The target is a two-component system response regulator from Bacteroidota, or possibly one domain of it: MKKKLMAIDDEKSIRFILESTFKSDYDIISWDNGLDALNDLQSGNLPDLIICDIEMPQMDGFEFITQVRASGFFDDIPLIMLSGKEDSKDKVRCFETGADDYLLKPFNPKELKARISRRLKSRDMFLERFGN

The starting binder is a nanobody: DVQLVESGGGLVHPGGSLRLSCAASGRTSGILVMGWFRQAPGKDREFVAAINVNDGSTYYADSVQGRFTISRDNDKNSVYLQMNSLKPEDTAVYYCAAFDPDLDPSGKSFLQYWGRGTQVTVSS

Computed backbone of the complex, before any changes:
Amino acid sequence: MKKKLMAIDDEKSIRFILESTFKSDYDIISWDNGLDALNDLQSGNLPDLIICDIEMPQMDGFEFITQVRASGFFDDIPLIMLSGKEDSKDKVRCFETGADDYLLKPFNPKELKARISRRLKSRDMFLERFGN
Amino acid sequence: DVQLVESGGGLVHPGGSLRLSCAASGRTSGILVMGWFRQAPGKDREFVAAINVNDGSTYYADSVQGRFTISRDNDKNSVYLQMNSLKPEDTAVYYCAAFDPDLDPSGKSFLQYWGRGTQVTVSS
Repeated sequence: MKKKLMAIDDEKSIRFILESTFKSDYDIISWDNGLDALNDLQSGNLPDLIICDIEMPQMDGFEFITQVRASGFFDDIPLIMLSGKEDSKDKVRCFETGADDYLLKPFNPKELKARISRRLKSRDMFLERFGN
Repeated sequence: DVQLVESGGGLVHPGGSLRLSCAASGRTSGILVMGWFRQAPGKDREFVAAINVNDGSTYYADSVQGRFTISRDNDKNSVYLQMNSLKPEDTAVYYCAAFDPDLDPSGKSFLQYWGRGTQVTVSS
């Protein structure tokens, strides 16, 4: 049972780095904007975790989180935000808008792997308790 | 440590072709991605192309898609950039870069290793 990741970042080099880093352990799909990613979610292609950049054209990361959390269908998907600059107000806003985690770019890929793994393990342990 | 050495730059007329090479030496076993960036005078460095050295998958900037091809020779720890249909706007210093997923970023870049660059000039 291979977990699915959705990554959203408008920079091609970052999407390629994420895909290359995670494809051995996950099914990873990436989008270059929030609107196309949201359309994919609305079509029923639900990931187990979302990695989303804040600064994107058309629909930025804050608007994207708002739409995800407003959905009755996919509002509970774990979401890690990526930021290109240090800003404590953006970090606070990410969590208040509904992000589960926040990470400054560039980051050590092992750190992101650990954050993803922890979020997915916590969700699986919860579901297994109630399903068995 | 890893060292990257580019070669193959030069002067070419519009519509012409060049092939860049990048040889990696040193402790290369951890490298997952190699790629090319370029910087024109007075502009920011921009992504050109990248390749996953383990599975051969590739990625290209929109401005070079269909004209440039990145390839690898893992036996030589080398990547190549075949540049066809060159335009004056392709004029830049081209840098080879490499990414190891086990290492911290280098400054503001995910890619930790960078070559010295090779000049490509497209002019009539």

Numbering runs sequentially along each chain, not by an antibody scheme. The site combines a helical face of the target, from Lys12 to Lys23, with a loop and helix start, from Lys105 to Lys110. The nanobody's CDR1, CDR2 and nearby framework meet the helical face, while CDR3 reaches both parts. All structures and effects on binding come from prediction, so they are plausible estimates and not measurements.

The first mutant has histidine in place of Asn52 in CDR2 and valine in place of Phe99 in CDR3. Predicted affinity is far lower. Asn52 hydrogen bonds to the target's Ser20, and Phe99 rests on its Ile17 and Pro109. The mutant cannot be placed reliably, so disruption of either contact is only a suspicion.

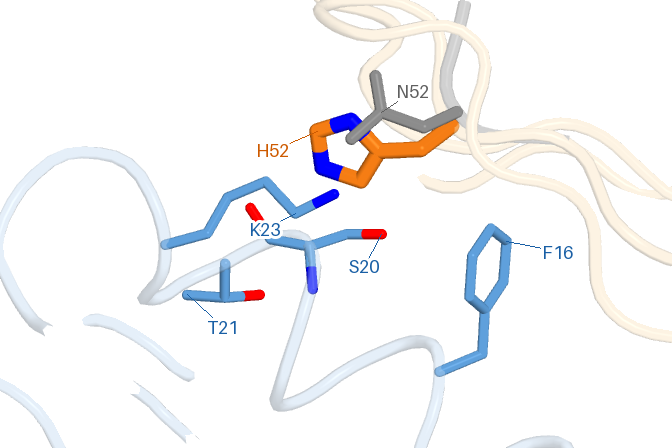
Histidine in place of Asn52, overlaid on the earlier pose near Ser20, with the old side chain gray, the new orange and target residues blue. In every panel, a dashed line is a polar contact in that particular model; the discussion ignores those that don't recur across predictions.

With leucine in place of Gly107 and glutamate in place of Leu111, both in CDR3, computed binding drops sharply. The original residues only graze the target's Pro106 and Ile17, respectively. No dependable pose emerges, though added bulk at a glycine or a charge beside a hydrocarbon could be costly.

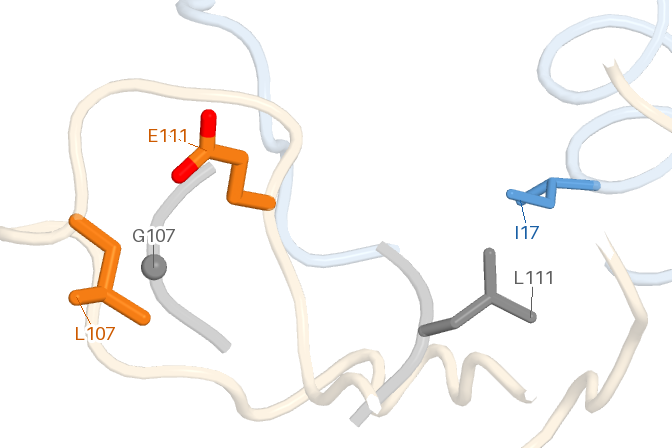
Leucine in place of Gly107 and glutamate in place of Leu111, with the target's Ile17.

Isoleucine in place of Val33 in CDR1, with leucine in place of Asn52, comes out far behind in the prediction. Val33 sits against the target's Phe16, and leucine cannot reproduce the side-chain hydrogen bond to Ser20. The pose is again uncertain, and the starting sequence remains the working design.

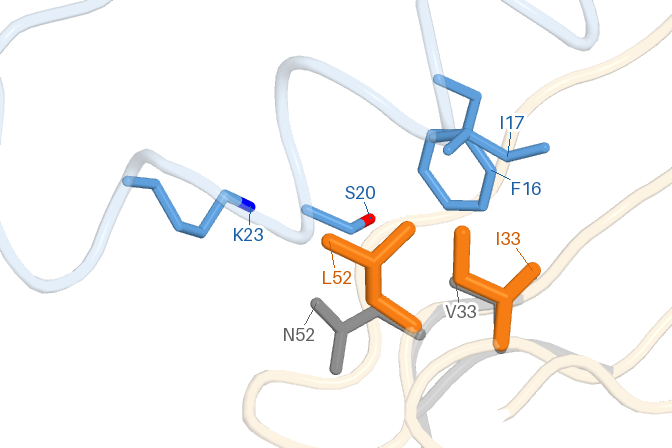
Isoleucine in place of Val33 and leucine in place of Asn52, overlaid on the earlier pose near Phe16 and Ser20.

Given aspartate in place of Ser57 in CDR2 and phenylalanine in place of Leu111, the modelled interaction gets stronger. A hydrogen bond to the target's Lys23 becomes a salt bridge, and Asp57 also touches Phe16. Phe111 lies against Ile17, which leucine scarcely reached. Charge pairing and fuller nonpolar contact may both help, and this becomes the working design.

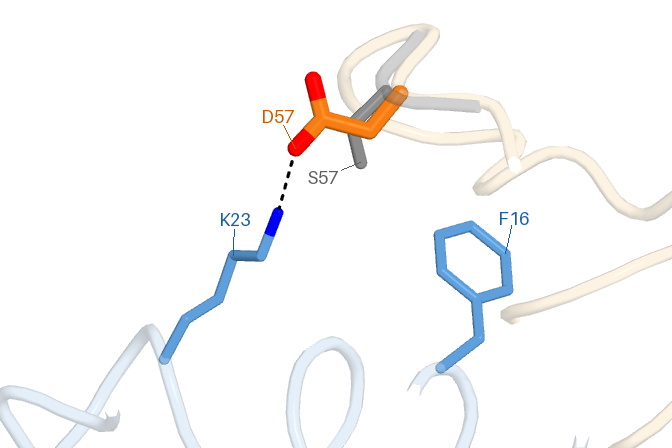
Aspartate in place of Ser57, with the target's Phe16 and Lys23.

Serine in place of Asp57, with aspartate in place of Ser109 in CDR3, lowers predicted affinity. The Lys23 salt bridge reverts to a hydrogen bond, and Asp109 loses serine's marginal touch on the target's Pro106. Framework residues Phe47 and Tyr60 also release Lys12, so the loss may extend beyond the substituted positions.

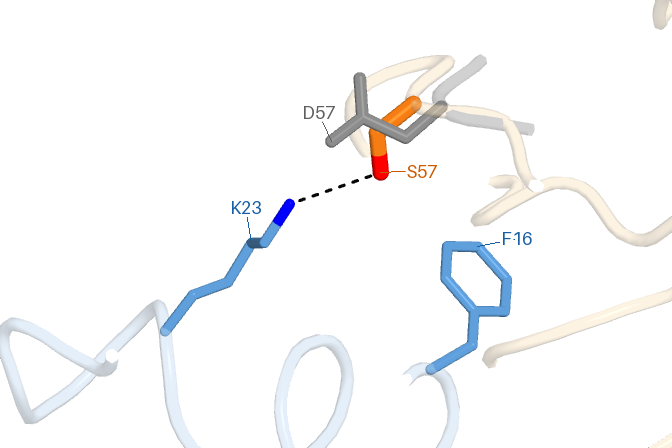
Serine in place of Asp57, with the target's Phe16 and Lys23.

Next come glutamate in place of Tyr59 in CDR2 and proline in place of Leu103 in CDR3. Computed binding goes up. Glu59 keeps tyrosine's contacts with the target's Lys12 and Phe16 and adds a salt bridge to Lys12, a plausible source of the gain. Pro103 only brushes Pro109 but may stiffen CDR3. Both substitutions enter the working design.

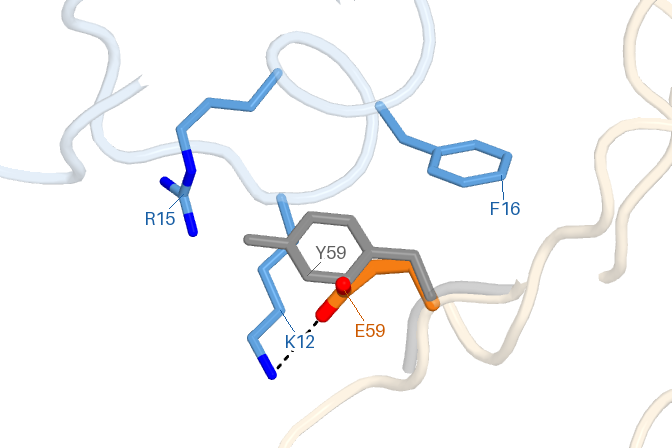
Glutamate in place of Tyr59, with the target's Lys12, Arg15 and Phe16.

Phenylalanine in place of Ile51 in CDR2 and valine in place of Phe111 make the modelled interaction weaker. Position 51 hardly meets the target either way. Valine, however, appears too short to reach Ile17, and the binder's Val33 and Pro105 lose contacts too.

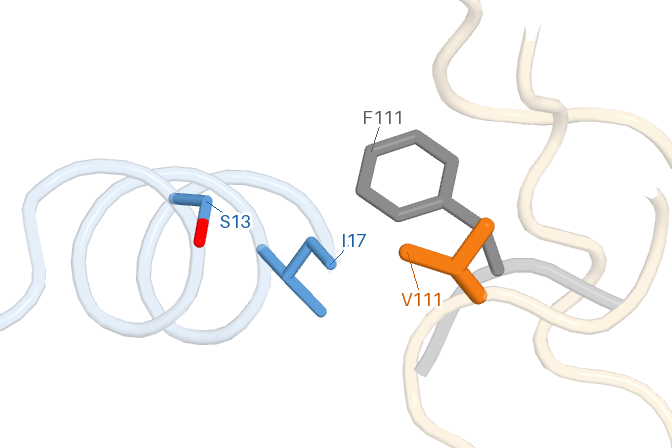
Valine in place of Phe111, with the target's Ser13 and Ile17.

With glutamate in place of Asp104 and isoleucine in place of Ser106, both in CDR3, predicted affinity is essentially unchanged. The hydrogen bond from Asp104 to the target's Asn108 disappears, and neither new residue makes a lasting contact. That bond seems dispensable, but the working design stays as it is.

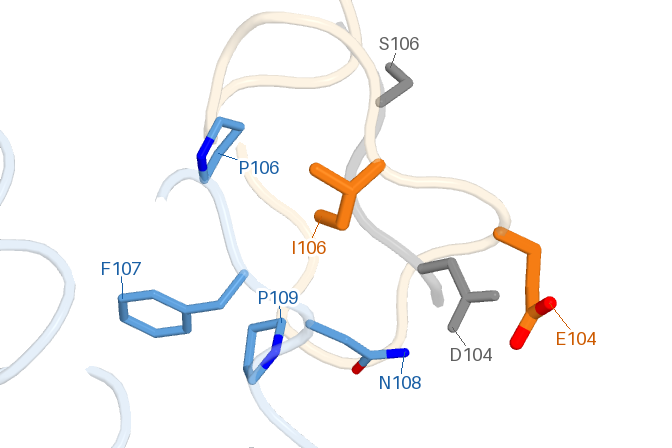
Glutamate in place of Asp104 and isoleucine in place of Ser106, with the target's Pro106 through Pro109.

Leucine in place of both Phe99 and Pro101 in CDR3 comes out behind in the prediction. Leu99 holds the target's Ile17 but loses Pro109. Leu101 settles against Thr21, yet Val33, Phe47 and Asn52 each give up a contact. Removing the proline may alter how the binder sits.

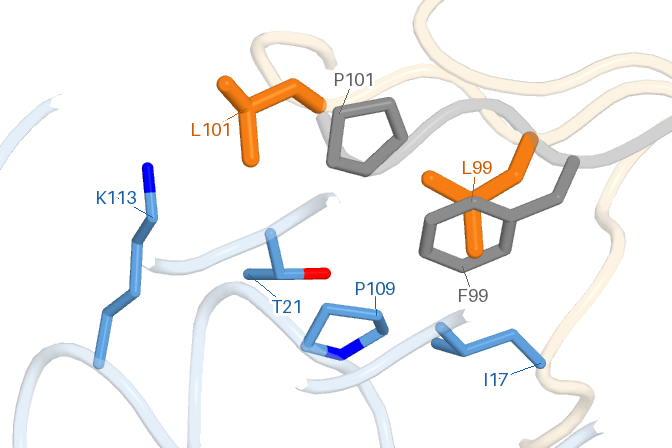
Leucine in place of Phe99 and Pro101, with the target's Ile17, Thr21 and Pro109.

When the mutant carries tyrosine in place of Glu59 and alanine in place of Pro105 in CDR3, computed binding goes down. Tyrosine trades the Lys12 salt bridge for a hydrogen bond to the target's Glu19. Alanine gives up proline's contacts with Phe107, Asn108 and Pro109, so both parts of the site lose something.

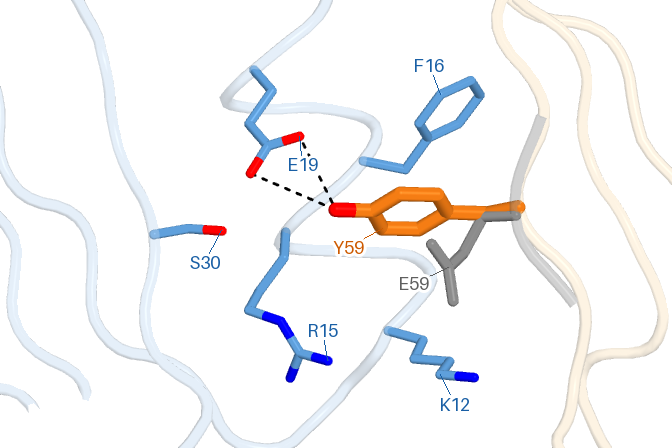
Tyrosine in place of Glu59, with the target's Lys12, Phe16 and Glu19.

Tyrosine in place of Glu59, now with serine in place of Pro105, makes the modelled interaction much weaker. The same salt bridge and loop contacts vanish, and Val33 slips off Ile17. Only position 105 differs from the preceding mutant, so serine seems less suitable than alanine here, for reasons the contacts leave unclear.

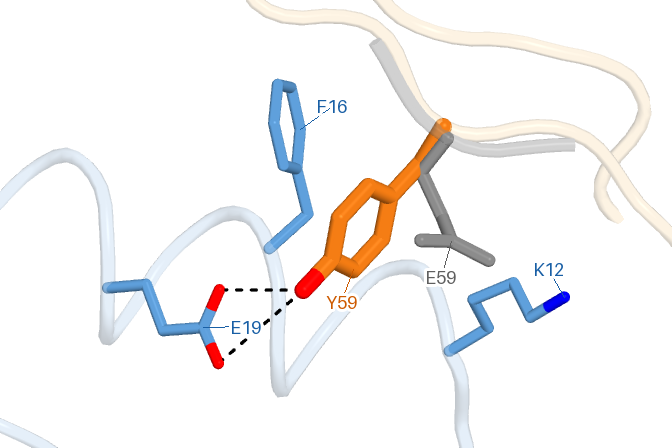
Tyrosine in place of Glu59, with the target's Lys12, Phe16 and Glu19.

Leucine in place of Phe99 and glutamine in place of Asp104 leave computed binding about level, and are not kept. Leu99 again holds only Ile17, and Gln104 merely skims Asn108. Since leucine is tolerated here, the earlier double-leucine loss may owe more to replacing Pro101.

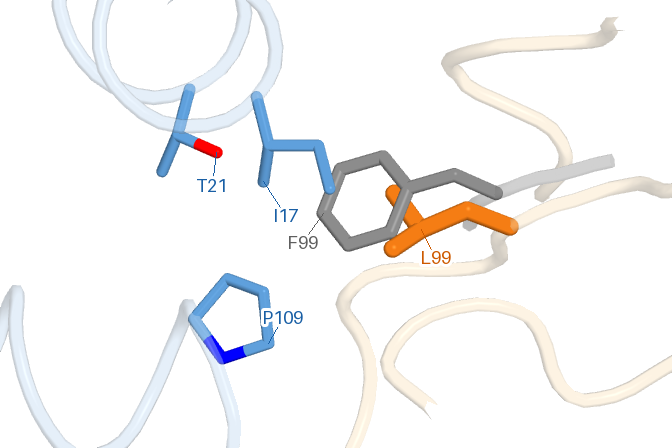
Leucine in place of Phe99, with the target's Ile17, Thr21 and Pro109.

With glutamine in place of Pro105 and isoleucine in place of Ser106, predicted affinity is higher. Gln105 has no stable contact, but Ile106 now lies against the target's Pro106 and Asn108, and Pro103 closes onto Asn108 and Pro109. Ile106 made no such contacts while the binder retained Pro105, suggesting that the pair lets CDR3 rearrange. This becomes the working design.

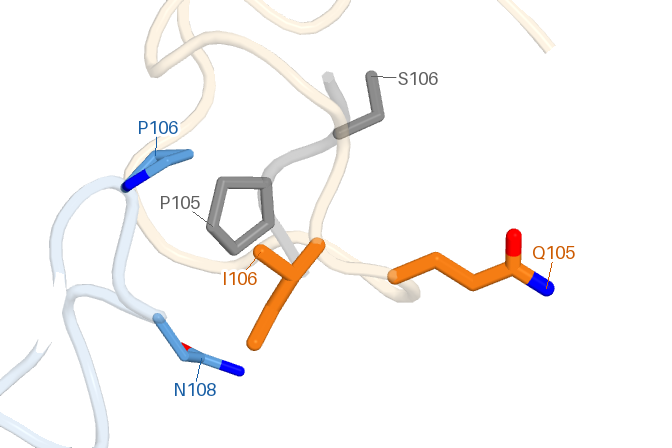
Glutamine in place of Pro105 and isoleucine in place of Ser106 near the target's Pro106 and Asn108, with the old binder overlaid on the new pose.

Tyrosine in place of Glu59 and leucine in place of Pro103 send computed binding steeply down. Tyrosine hydrogen bonds to the target's Arg15 but forfeits the Lys12 salt bridge. Leu103 barely reaches Asn108 and Pro109, and the salt bridge from the binder's Asp102 to Lys110 breaks. Ile106 and Phe110 also lose contacts, consistent with proline supporting the shape of CDR3.

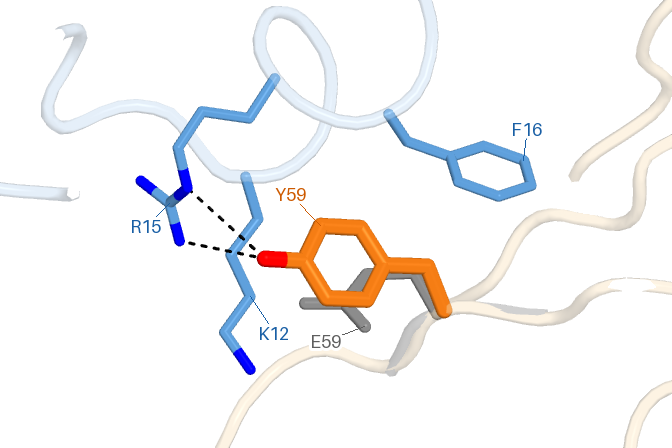
Tyrosine in place of Glu59, with the target's Lys12, Arg15 and Phe16.

Phenylalanine in place of Val33, with alanine in place of Pro103, falls far behind in the prediction. The ring touches the target's Phe16, Ile17 and Ser20, but seemingly crowds its neighbours: Leu32 leaves Ser20 and Phe99 leaves Ile17. Glu59 loses its salt bridge and approaches the like-charged Glu19, while Ala103 makes no steady contact.

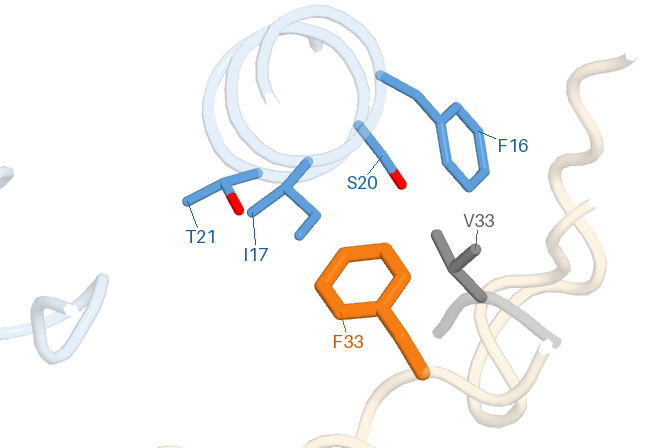
Phenylalanine in place of Val33, with the target's Phe16, Ile17 and Ser20.

With valine in place of Ile51 and isoleucine in place of Phe111, the modelled interaction gets weaker. Position 51 stays peripheral and Ile111 still meets the target's Ile17. However, the Glu59 salt bridge goes, as do contacts from Pro103 to Asn108 and Phe110 to Lys105. The local contacts do not explain these losses.

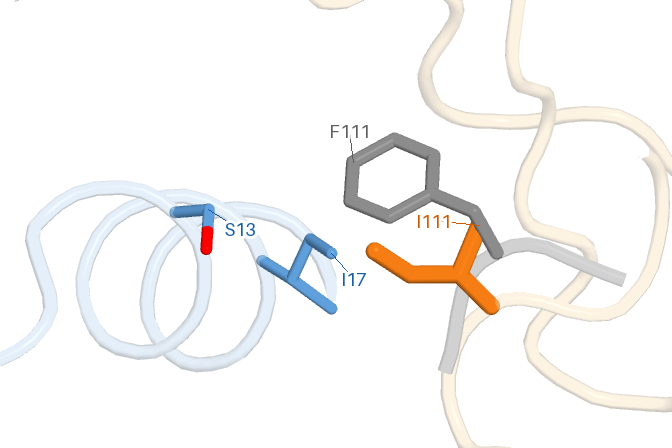
Isoleucine in place of Phe111, with the target's Ser13 and Ile17.

The best design carries Asp57, Glu59, Pro103, Gln105, Ile106 and Phe111. Its modelled interface is confident and its predicted affinity far above that of the start: DVQLVESGGGLVHPGGSLRLSCAASGRTSGILVMGWFRQAPGKDREFVAAINVNDGDTEYADSVQGRFTISRDNDKNSVYLQMNSLKPEDTAVYYCAAFDPDPDQIGKSFFQYWGRGTQVTVSS

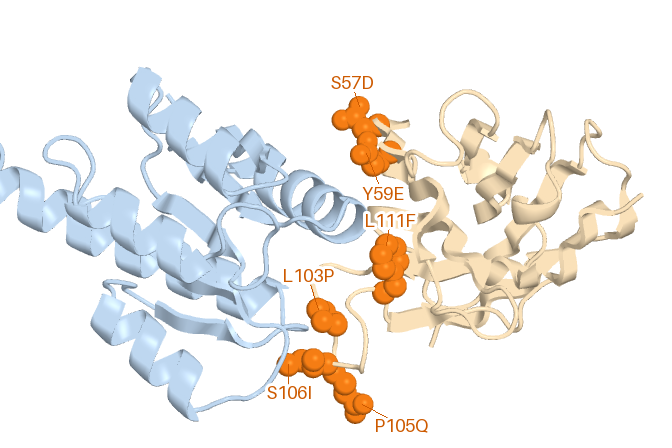
The final complex, with the target pale blue, the binder pale orange and the side chains that differ from the start as orange spheres.

The predictions favor a nonpolar core bordered by acidic side chains. Binder positions 55 and 57 pair with the target's Lys23, 59 and 62 with Lys12, and 102 with Lys110. Around the target's Phe16 and Ile17, they favor compact Val33, phenylalanine or possibly leucine at 99, and aromatic Phe110 and Phe111, with Asn52 bonding to Ser20. The target's stretch from Pro106 to Pro109 suits Pro103 and Ile106, the latter alongside Gln105, while Asp104 seems replaceable.

Because substitutions come in pairs, individual assignments remain inferences. With that caution, the predictions argue against removing the acids at 57 and 59, enlarging Val33, replacing Asn52, Pro101 or Pro103, shrinking Phe111, or putting a small residue at 105 with nothing to take over its contacts.